The target is an outer membrane lipoprotein BamD-like domain-containing protein from Aquificota.

Target sequence: MVNRRFLWGAIVFLLLGCTYGGGSMKVNVFNPAAPLYDEGTDAYNSGDYSRAITAFSDIVSYYPNNGLADEATFMLAQSHEKTGDYLDALRYYKLFVSRYPNHKWAPLANKKIQALSKKIEEGQNGGSGSGQGK

Starting antibody Fv, numbered sequentially along each chain: VH: QVQLQESGPGLVAPSQSLSITCTVSGFSLTRHAVNWVRQPPGKGLEWLGMIRVSGRTGYNSALKSRLSISKDNSKSQVFLKMNSLHTDDTARYYCARASNNFLDYWGQGTTLTVSS VL: DIVLTQSPASLSASVGETVTITCRASGNVDDQLAWYQQKQGKSPQLLVYYASILDDGVPSRFSGSGSGTQYSLKINSLQPDDFGSYYCQHSYGLPHTFGGGTKLEIK

The predicted pose of the binder on its target:
């Protein structure tokens, strides 16, 4: 719930965390990137990849050392891939492998890097059809 | 190592409430959502709901009015509550960790019998 | 709610055979589909995610394919350890629903 009482709402958010409908929640540890992560995954899982890109990009930009940043970087790459932004997808898959080389998804990200590089190269040589230019 | 373990009452009378606790280790509830899934004897899997890293929840549409999922991040525990039990709620109840909404680690499950 | 229809509901096969299990969604799930294996008396285990990507440690004789509303799990060169039940699940929006399952029996 959002309203014009930003100061009061911010105090309630900080002191109580987010109390969510449909269930009782004990709020003991707050992760400041968690609302963005949930927004991004909700958007991705409903096919709203533009909204997912915004949310995950905010995590990567504003919370780069947060424990959610590794998965957010991967999801950002996937979201760009879904919109046909293959250069951006490639960029973030490469960033993922560079920053998180021991993550269990690093082999998958490397597969994506190889496939996207070939797709981009074929589109450039054919003069058509690849995702977004960058 | 990632582990999840369910603990529940085993046997409950109809119309009562169920409480099951999922205790997790090897990962943080601030990094992974947890899902609840049940399986009646001899039947298939039924998704019950999830709790996200932020603590927001989502529920099975048919069961939503009876379900409540909560967690305690500092204790590494997720809680399932179900009210107004029927004998049809007899099942094995699982908690499972999500990675990108795919359930990559499951608990052993705990059996609930609802019997008059 | 998206309904997943698995077929067949049960299947008998011999070691060494190739089998295919299908999962049809009542609406587009955009590759947000997973396959789980459940051996008798055990918890489910993730086999395939994003329709076609094998989870770590899953033998390459398993493969997932499909898109949109039509998905398949193929098991080449069936082994004794592969007998059990198989479930598809989507995660495209809420609720996340499972298919009805396919019981794979040795024959």
């Amino acid at each position: 719930m959002v309203n014009r009482r930003f100061l009061w709402g911010a105090i309630v958010f900080l002191l109580l965390g987010c109390t969510y409908g449909g269930g009782s929640m004990k709020v003991n540890v707050f992760n400041p990137a968690a609302p963005l992560y949930d927004e991004g995954t909700d958007a991705y899982n409903s096919g709203d990849y533009s909204r997912a890109i915004t949310a995950f990009s905010d995590i990567v930009s504003y919370y780069p050392n947060n424990g959610l940043a590794d998965e957010a970087t991967f999801m950002l790459a996937q979201s760009h891939e879904k919109t046909g932004d293959y250069l951006d997808a490639l960029r973030y898959y490469k960033l993922f492998v560079s920053r998180y080389p021991n993550h269990k998804w690093a082999p998958l990200a490397n597969k994506k890097i190889q496939a996207l590089s070939k797709k981009i190269e074929e589109g450039q040589n054919g003069g058509s059809g690849s995702g977004q230019g960058k | 190592q990632v582990q999840l373990q369910e603990s529940g009452p085993g046997l409950v009378a109809p119309s009562q409430s169920l409480s099951i606790t999922c205790t997790v280790s090897g990962f943080s509830l601030t990094r992974h959502a947890v899902n609840w899934v049940r399986q009646p004897p001899g039947k298939g899997l039924e998704w019950l709901g999830m709790i996200r890293v932020s603590g927001r929840t989502g529920y099975n549409s048919a069961l939503k009015s009876r379900l409540s999922i909560s967690k305690d991040n500092s204790k590494s525990q997720v809680f399932l509550k179900m009210n107004s039990l029927h004998t049809d709620d007899t099942a094995r109840y699982y908690c499972a960790r999500a990675s990108n909404n795919f359930l990559d680690y499951w608990g052993q499950g705990t059996t609930l019998t609802v019997s008059s | 709610d998206i309904v997943l229809t698995q077929s067949p509901a049960s299947l008998s096969a011999s070691v060494g055979e190739t089998v295919t299990i299908t999962c049809r969604a009542s609406g587009n799930v955009d590759d947000q589909l997973a396959w789980y294996q459940q051996k008798q008396g055990k918890s489910p285990q993730l086999l395939v995610y994003y329709a076609s990507i094998l989870d770590d440690g899953v033998p390459s004789r398993f493969s997932g394919s499909g898109s949109g509303t039509q998905y398949s799990l193929k098991i080449n060169s069936l082994q004794p350890d592969d007998f059990g039940s198989y479930y598809c699940q989507h995660s495209y929006g809420l609720p996340h629903t499972f298919g009805g399952g396919t019981k794979l029996e040795i024959k």

All structures and effects described here are computed predictions, and none rests on measured binding.

## Mutant 1

Does VL D30H gain or lose affinity compared with the starting design?

Prediction: It loses a great deal and is dropped. In CDR-L1, VL D30 forms a salt bridge with target K82 and hydrogen bonds to target Y49 and K82. Histidine is bulkier and lacks the negative charge, which may matter, but the mutant yields no reliable structure to inspect.

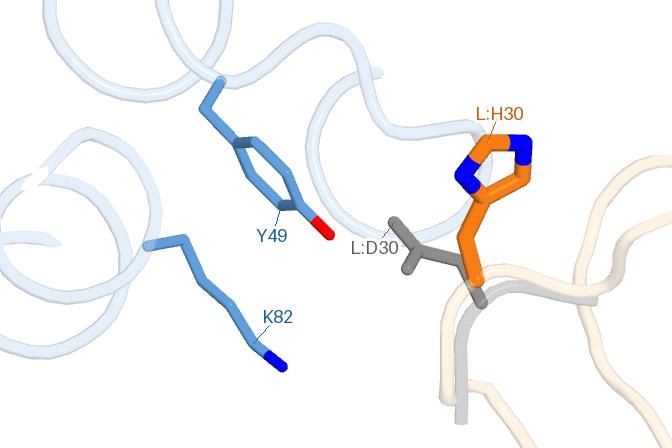
VL D30H beside target Y49 and K82, with the old side chain gray, the new one orange and target residues blue. In every panel, a dashed line is a polar contact in that particular model; the description keeps to bonds found in a majority of the models.

## Mutant 2

Claim: VL I53N and the starting design bind about equally. True or false?

Prediction: False; the mutant binds better and becomes the best design so far. Both side chains at this CDR-L2 position rest against target L108. Elsewhere, VL Y92 gains contact with target N45, and VH S54 stops packing against target D38. These shifts do not clearly explain the gain.

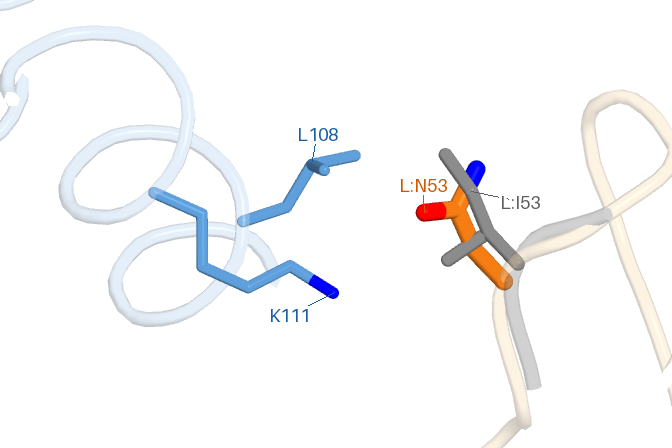
VL I53N near target L108 and K111.

## Mutant 3

Consider VH R31E, VH N101S and VL Y49F. Do they raise, lower or preserve binding?

Prediction: They raise it, and all are carried forward. In CDR-H1, VH E31 gives up arginine's salt bridge to target D70 and hydrogen bond to target G67, but lies against target G67 and L68. In CDR-H3, VH S101 hydrogen bonds to target N45, which the asparagine only grazed. Framework residue VL F49 still covers target W105 and L108, a nonpolar patch suited to phenylalanine. No single change can be credited.

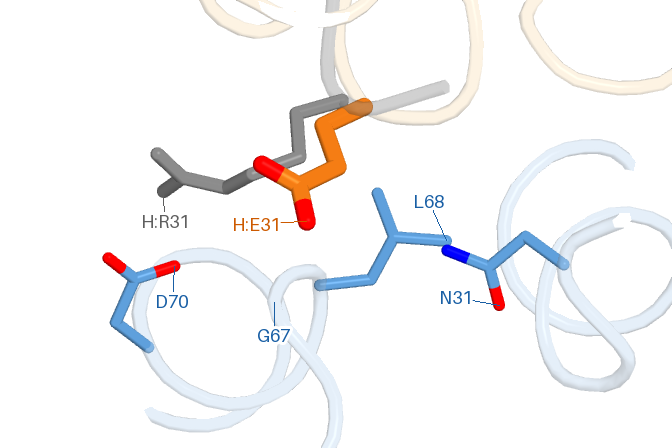
VH R31E near target N31, G67, L68 and D70.

## Mutant 4

Does combining VH T30H and VL Y92N gain or lose affinity against the best design so far?

Prediction: It loses heavily. VH H30, in CDR-H1, keeps threonine's contacts with target V29 and N31. In CDR-L3, VL N92 largely loses tyrosine's packing and hydrogen bonding at target N45 and S46, and neighboring VL G93 loses its backbone bond to target N45. That loosened loop is a plausible cause, though the histidine may contribute.

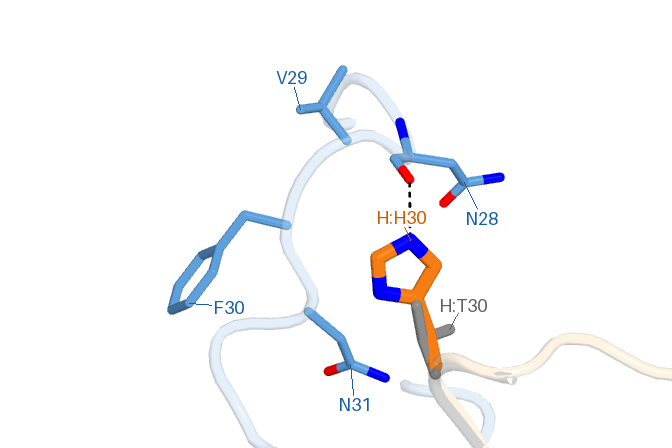
VH T30H beside target N28, V29, F30 and N31.

## Mutant 5

Claim: a mutant with VL D30Y, D31G and N53K binds about as well as the best design so far. True or false?

Prediction: False; it binds far worse. Both CDR-L1 aspartates that pair with target K82 are removed, and a positive charge arrives at the position facing target L108. Either could hurt, but the modelled complex is too uncertain to say.

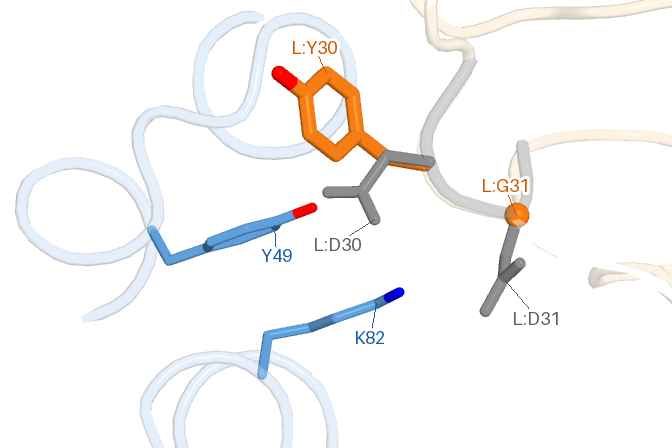
VL D30Y and D31G, overlaid on the earlier design's pose, near target Y49 and K82.

## Mutant 6

What do VH E31T and R52S do to binding?

Prediction: They lower it sharply. VH T31 still lies against target G67 and L68. In CDR-H2, VH S52 hydrogen bonds to target D38 but cannot replace arginine's salt bridge to target D42. The bridge from VL D31 to target K82 also disappears. Losing a positive charge opposite acidic residues is a likely contributor.

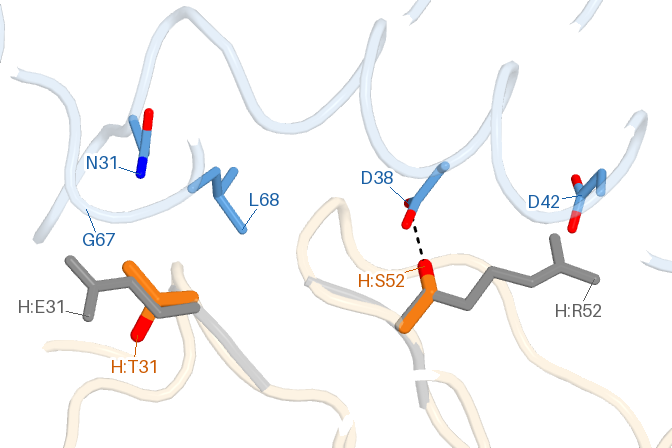
VH E31T and R52S near target G67, L68, D38 and D42.

## Mutant 7

Does VH R56N gain or lose affinity?

Prediction: Neither; affinity is about the same, and the best design so far stays. This CDR-H2 arginine forms salt bridges with target D38 and D42, whereas asparagine only brushes target D38. The bridges appear dispensable, perhaps because VH R52 serves the same acidic patch.

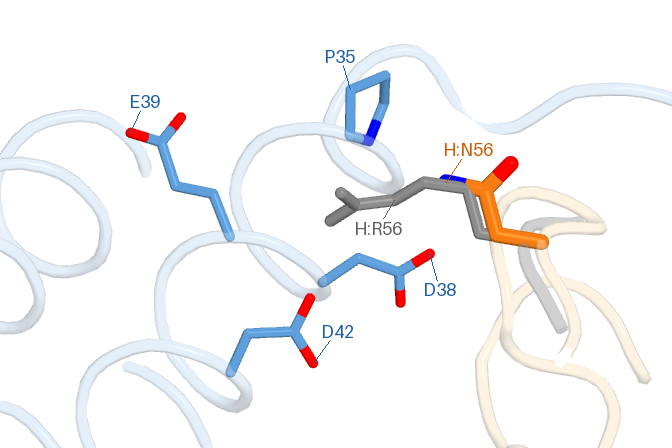
VH R56N near target D38, E39 and D42.

## Mutant 8

Claim: VH V53G, VL F49Y and VL G93K together leave binding about equal. True or false?

Prediction: True, and they are not kept. In CDR-H2, VH G53 gives up most of valine's packing against target A34, Y37 and L68. VL Y49 keeps target W105 but loses L108, and VL K93 loses the backbone bond to target N45. A new salt bridge from VH R52 to target D38 may compensate, but the contacts do not fully explain the tolerance.

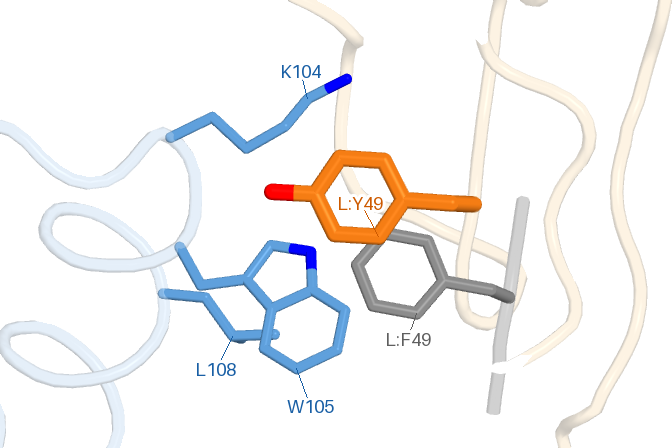
VL F49Y near target K104, W105 and L108.

## Mutant 9

Consider VH Y105F, VL D30T and VL S91E. Does binding rise, fall or hold?

Prediction: It holds, leaving the best design so far in place. VH position 105 and VL position 91, both in third CDR loops, make only glancing contact before and after. VL T30 trades aspartate's salt bridge and its bond to target Y49 for a backbone hydrogen bond to target K82. Charge therefore seems optional here, and histidine's problem may be its bulk.

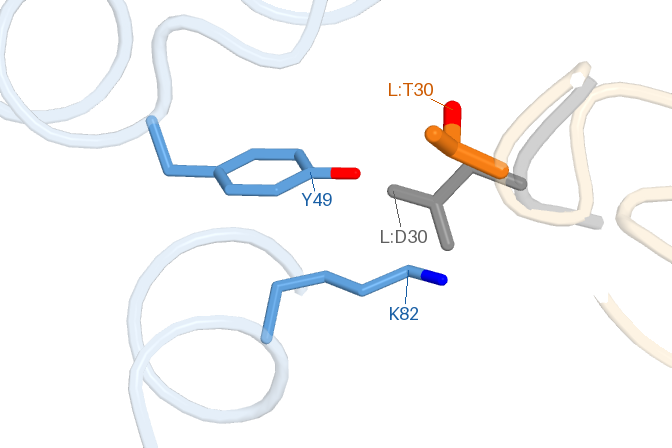
VL D30T beside target Y49 and K82.

## Mutant 10

Is affinity gained or lost with VH S101D?

Prediction: Neither; it is conserved, and serine stays. Aspartate loses the hydrogen bond to target N45, but VL Q32 in CDR-L1 forms one instead, which may offset the loss.

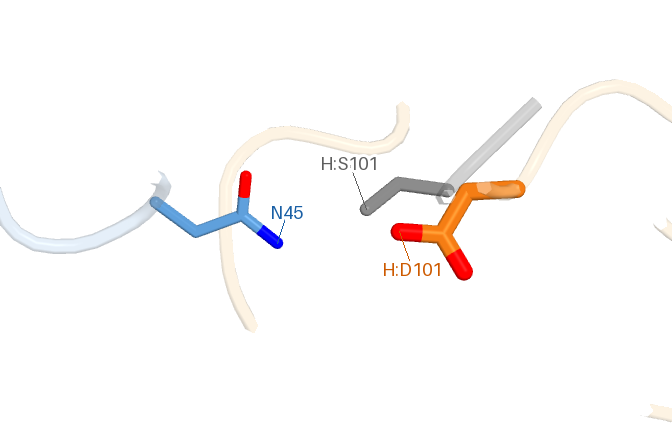
VH S101D beside target N45.

## Mutant 11

Claim: the mutant with VH R52P and VL Y50W matches the best design so far. True or false?

Prediction: False; it binds worse. In CDR-L2, VL W50 keeps tyrosine's contacts with target M75 and Q78, loses Y44 and reaches F74, W105 and L108. However, target D42 loses its salt bridges from both VH R52 and R56. That loss may outweigh the broader packing.

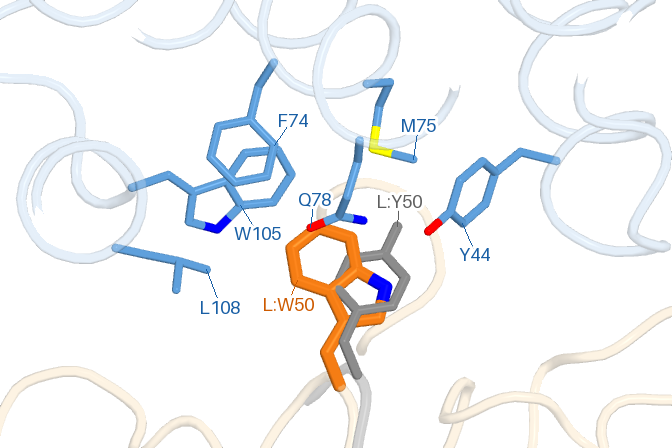
VL Y50W among target Y44, F74, M75, Q78, W105 and L108.

## Mutant 12

Do VH D104T, VL D30Y and VL Y92V raise, lower or preserve binding?

Prediction: They lower it. In CDR-H3, VH T104 loses the salt bridge to target K104. VL Y30 leaves target Y49 and K82 for S46 and G47, while VL V92 keeps target N45 but loses S46. The backbone bond from VL G93 goes too. The pattern suggests a small residue suits VL position 30 and a large one suits 92, though the changes are not separated.

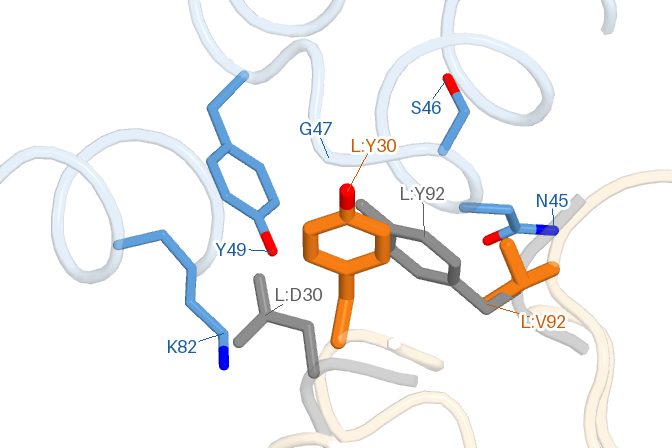
VL D30Y and Y92V near target N45, S46, G47, Y49 and K82.

## Mutant 13

Does pairing VH T30H with VH S54K gain or lose affinity?

Prediction: It loses a great deal. VH H30 keeps target V29 but loses N31, and framework residue VH N73 lets go of target V29. In CDR-H2, VH K54 packs against target P35 and D38 but lacks serine's side-chain hydrogen bond to D38. The larger side chains may displace this edge of the interface.

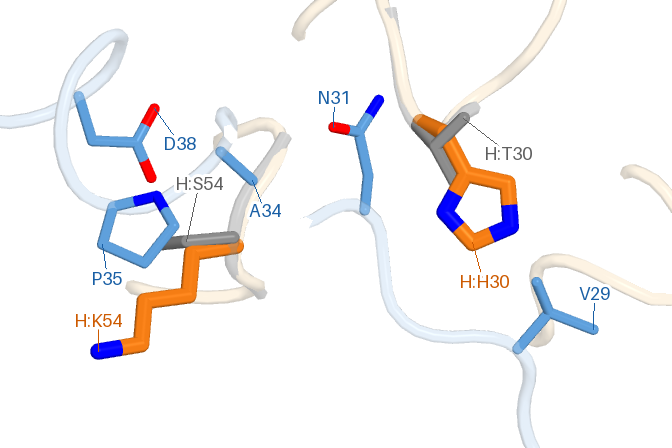
VH T30H and S54K near target V29, N31, A34, P35 and D38.

## Mutant 14

Claim: VH D104I binds about as well as the best design so far. True or false?

Prediction: True, and aspartate is retained. Isoleucine packs against target K104 instead of pairing with its charge, and VH R97 no longer sits close to that lysine. Packing and reduced repulsion may make up for the salt bridge.

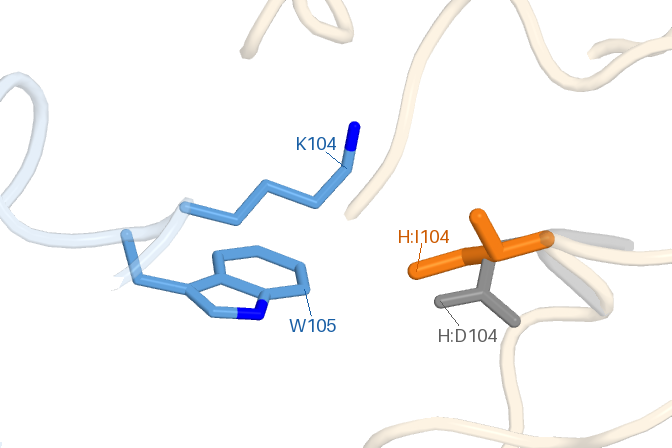
VH D104I beside target K104 and W105.

## Mutant 15

Consider VL Q32E, F49Y and N53I. Is binding raised, lowered or preserved?

Prediction: It is lowered. VL E32 still packs against target Y44, and VL I53 against target L108, but VL Y49 draws away from target W105 and L108. VL D31 also loses its bridge to target K82. Restoring isoleucine undoes an earlier predicted gain, which may explain part of the decline.

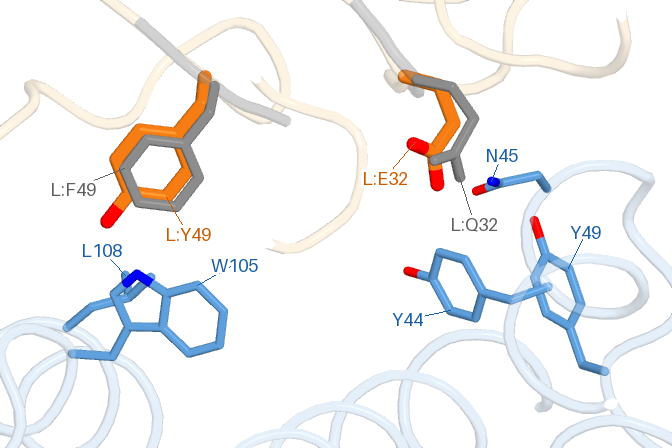
VL F49Y and Q32E near target Y44, N45, W105 and L108.

## Mutant 16

Does a mutant with VH A33Y and N100L gain or lose affinity?

Prediction: It gains, and both changes are kept. In CDR-H1, alanine makes no lasting contact, whereas VH Y33 packs against target Y37, D38 and T41 and hydrogen bonds to D38. In CDR-H3, VH L100 gives up asparagine's hydrogen bond to target Y37 but extends its packing from target M75 and W105 to E71 and F74. Both plausibly fill unused space, and their shares are unknown.

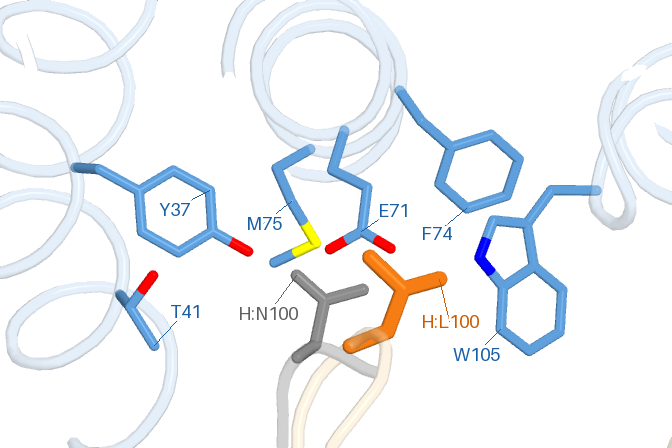
VH N100L among target Y37, E71, F74, M75 and W105.

## What the target wants

The best design overall carries VH R31E, A33Y, N100L and N101S with VL Y49F and I53N. It is predicted to bind far better than the start, with a confidently modelled interface.

Final sequence: VH: QVQLQESGPGLVAPSQSLSITCTVSGFSLTEHYVNWVRQPPGKGLEWLGMIRVSGRTGYNSALKSRLSISKDNSKSQVFLKMNSLHTDDTARYYCARASLSFLDYWGQGTTLTVSS VL: DIVLTQSPASLSASVGETVTITCRASGNVDDQLAWYQQKQGKSPQLLVFYASNLDDGVPSRFSGSGSGTQYSLKINSLQPDDFGSYYCQHSYGLPHTFGGGTKLEIK

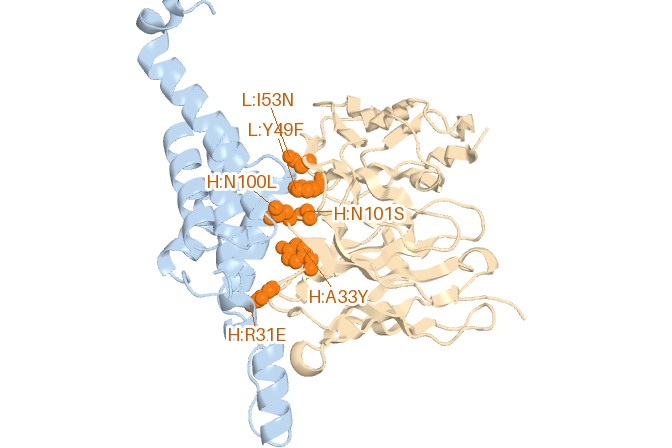
The final complex, with the target pale blue, the binder pale orange and side chains that differ from the start as orange spheres.

The predictions favor nonpolar cover for the target's F74, M75, W105 and L108, supplied by VH L100 and VL F49, with polar VL N53 alongside. On the helix bearing target Y37, D38 and D42, they favor aromatic VH Y33, positive VH R52 and small, hydrogen-bonding VH S54. Around target N45 and S46 they favor the ring of VL Y92, and opposite target K82 a small aspartate or threonine at VL position 30.

VH positions 56, 101 and 104 each tolerate a substitution that removes a polar contact. The predictions argue against bulky rings at VL position 30. They also caution against histidine at VH position 30 and against replacing VH R52, VH S54 or VL Y92, although those changes appear only in combinations.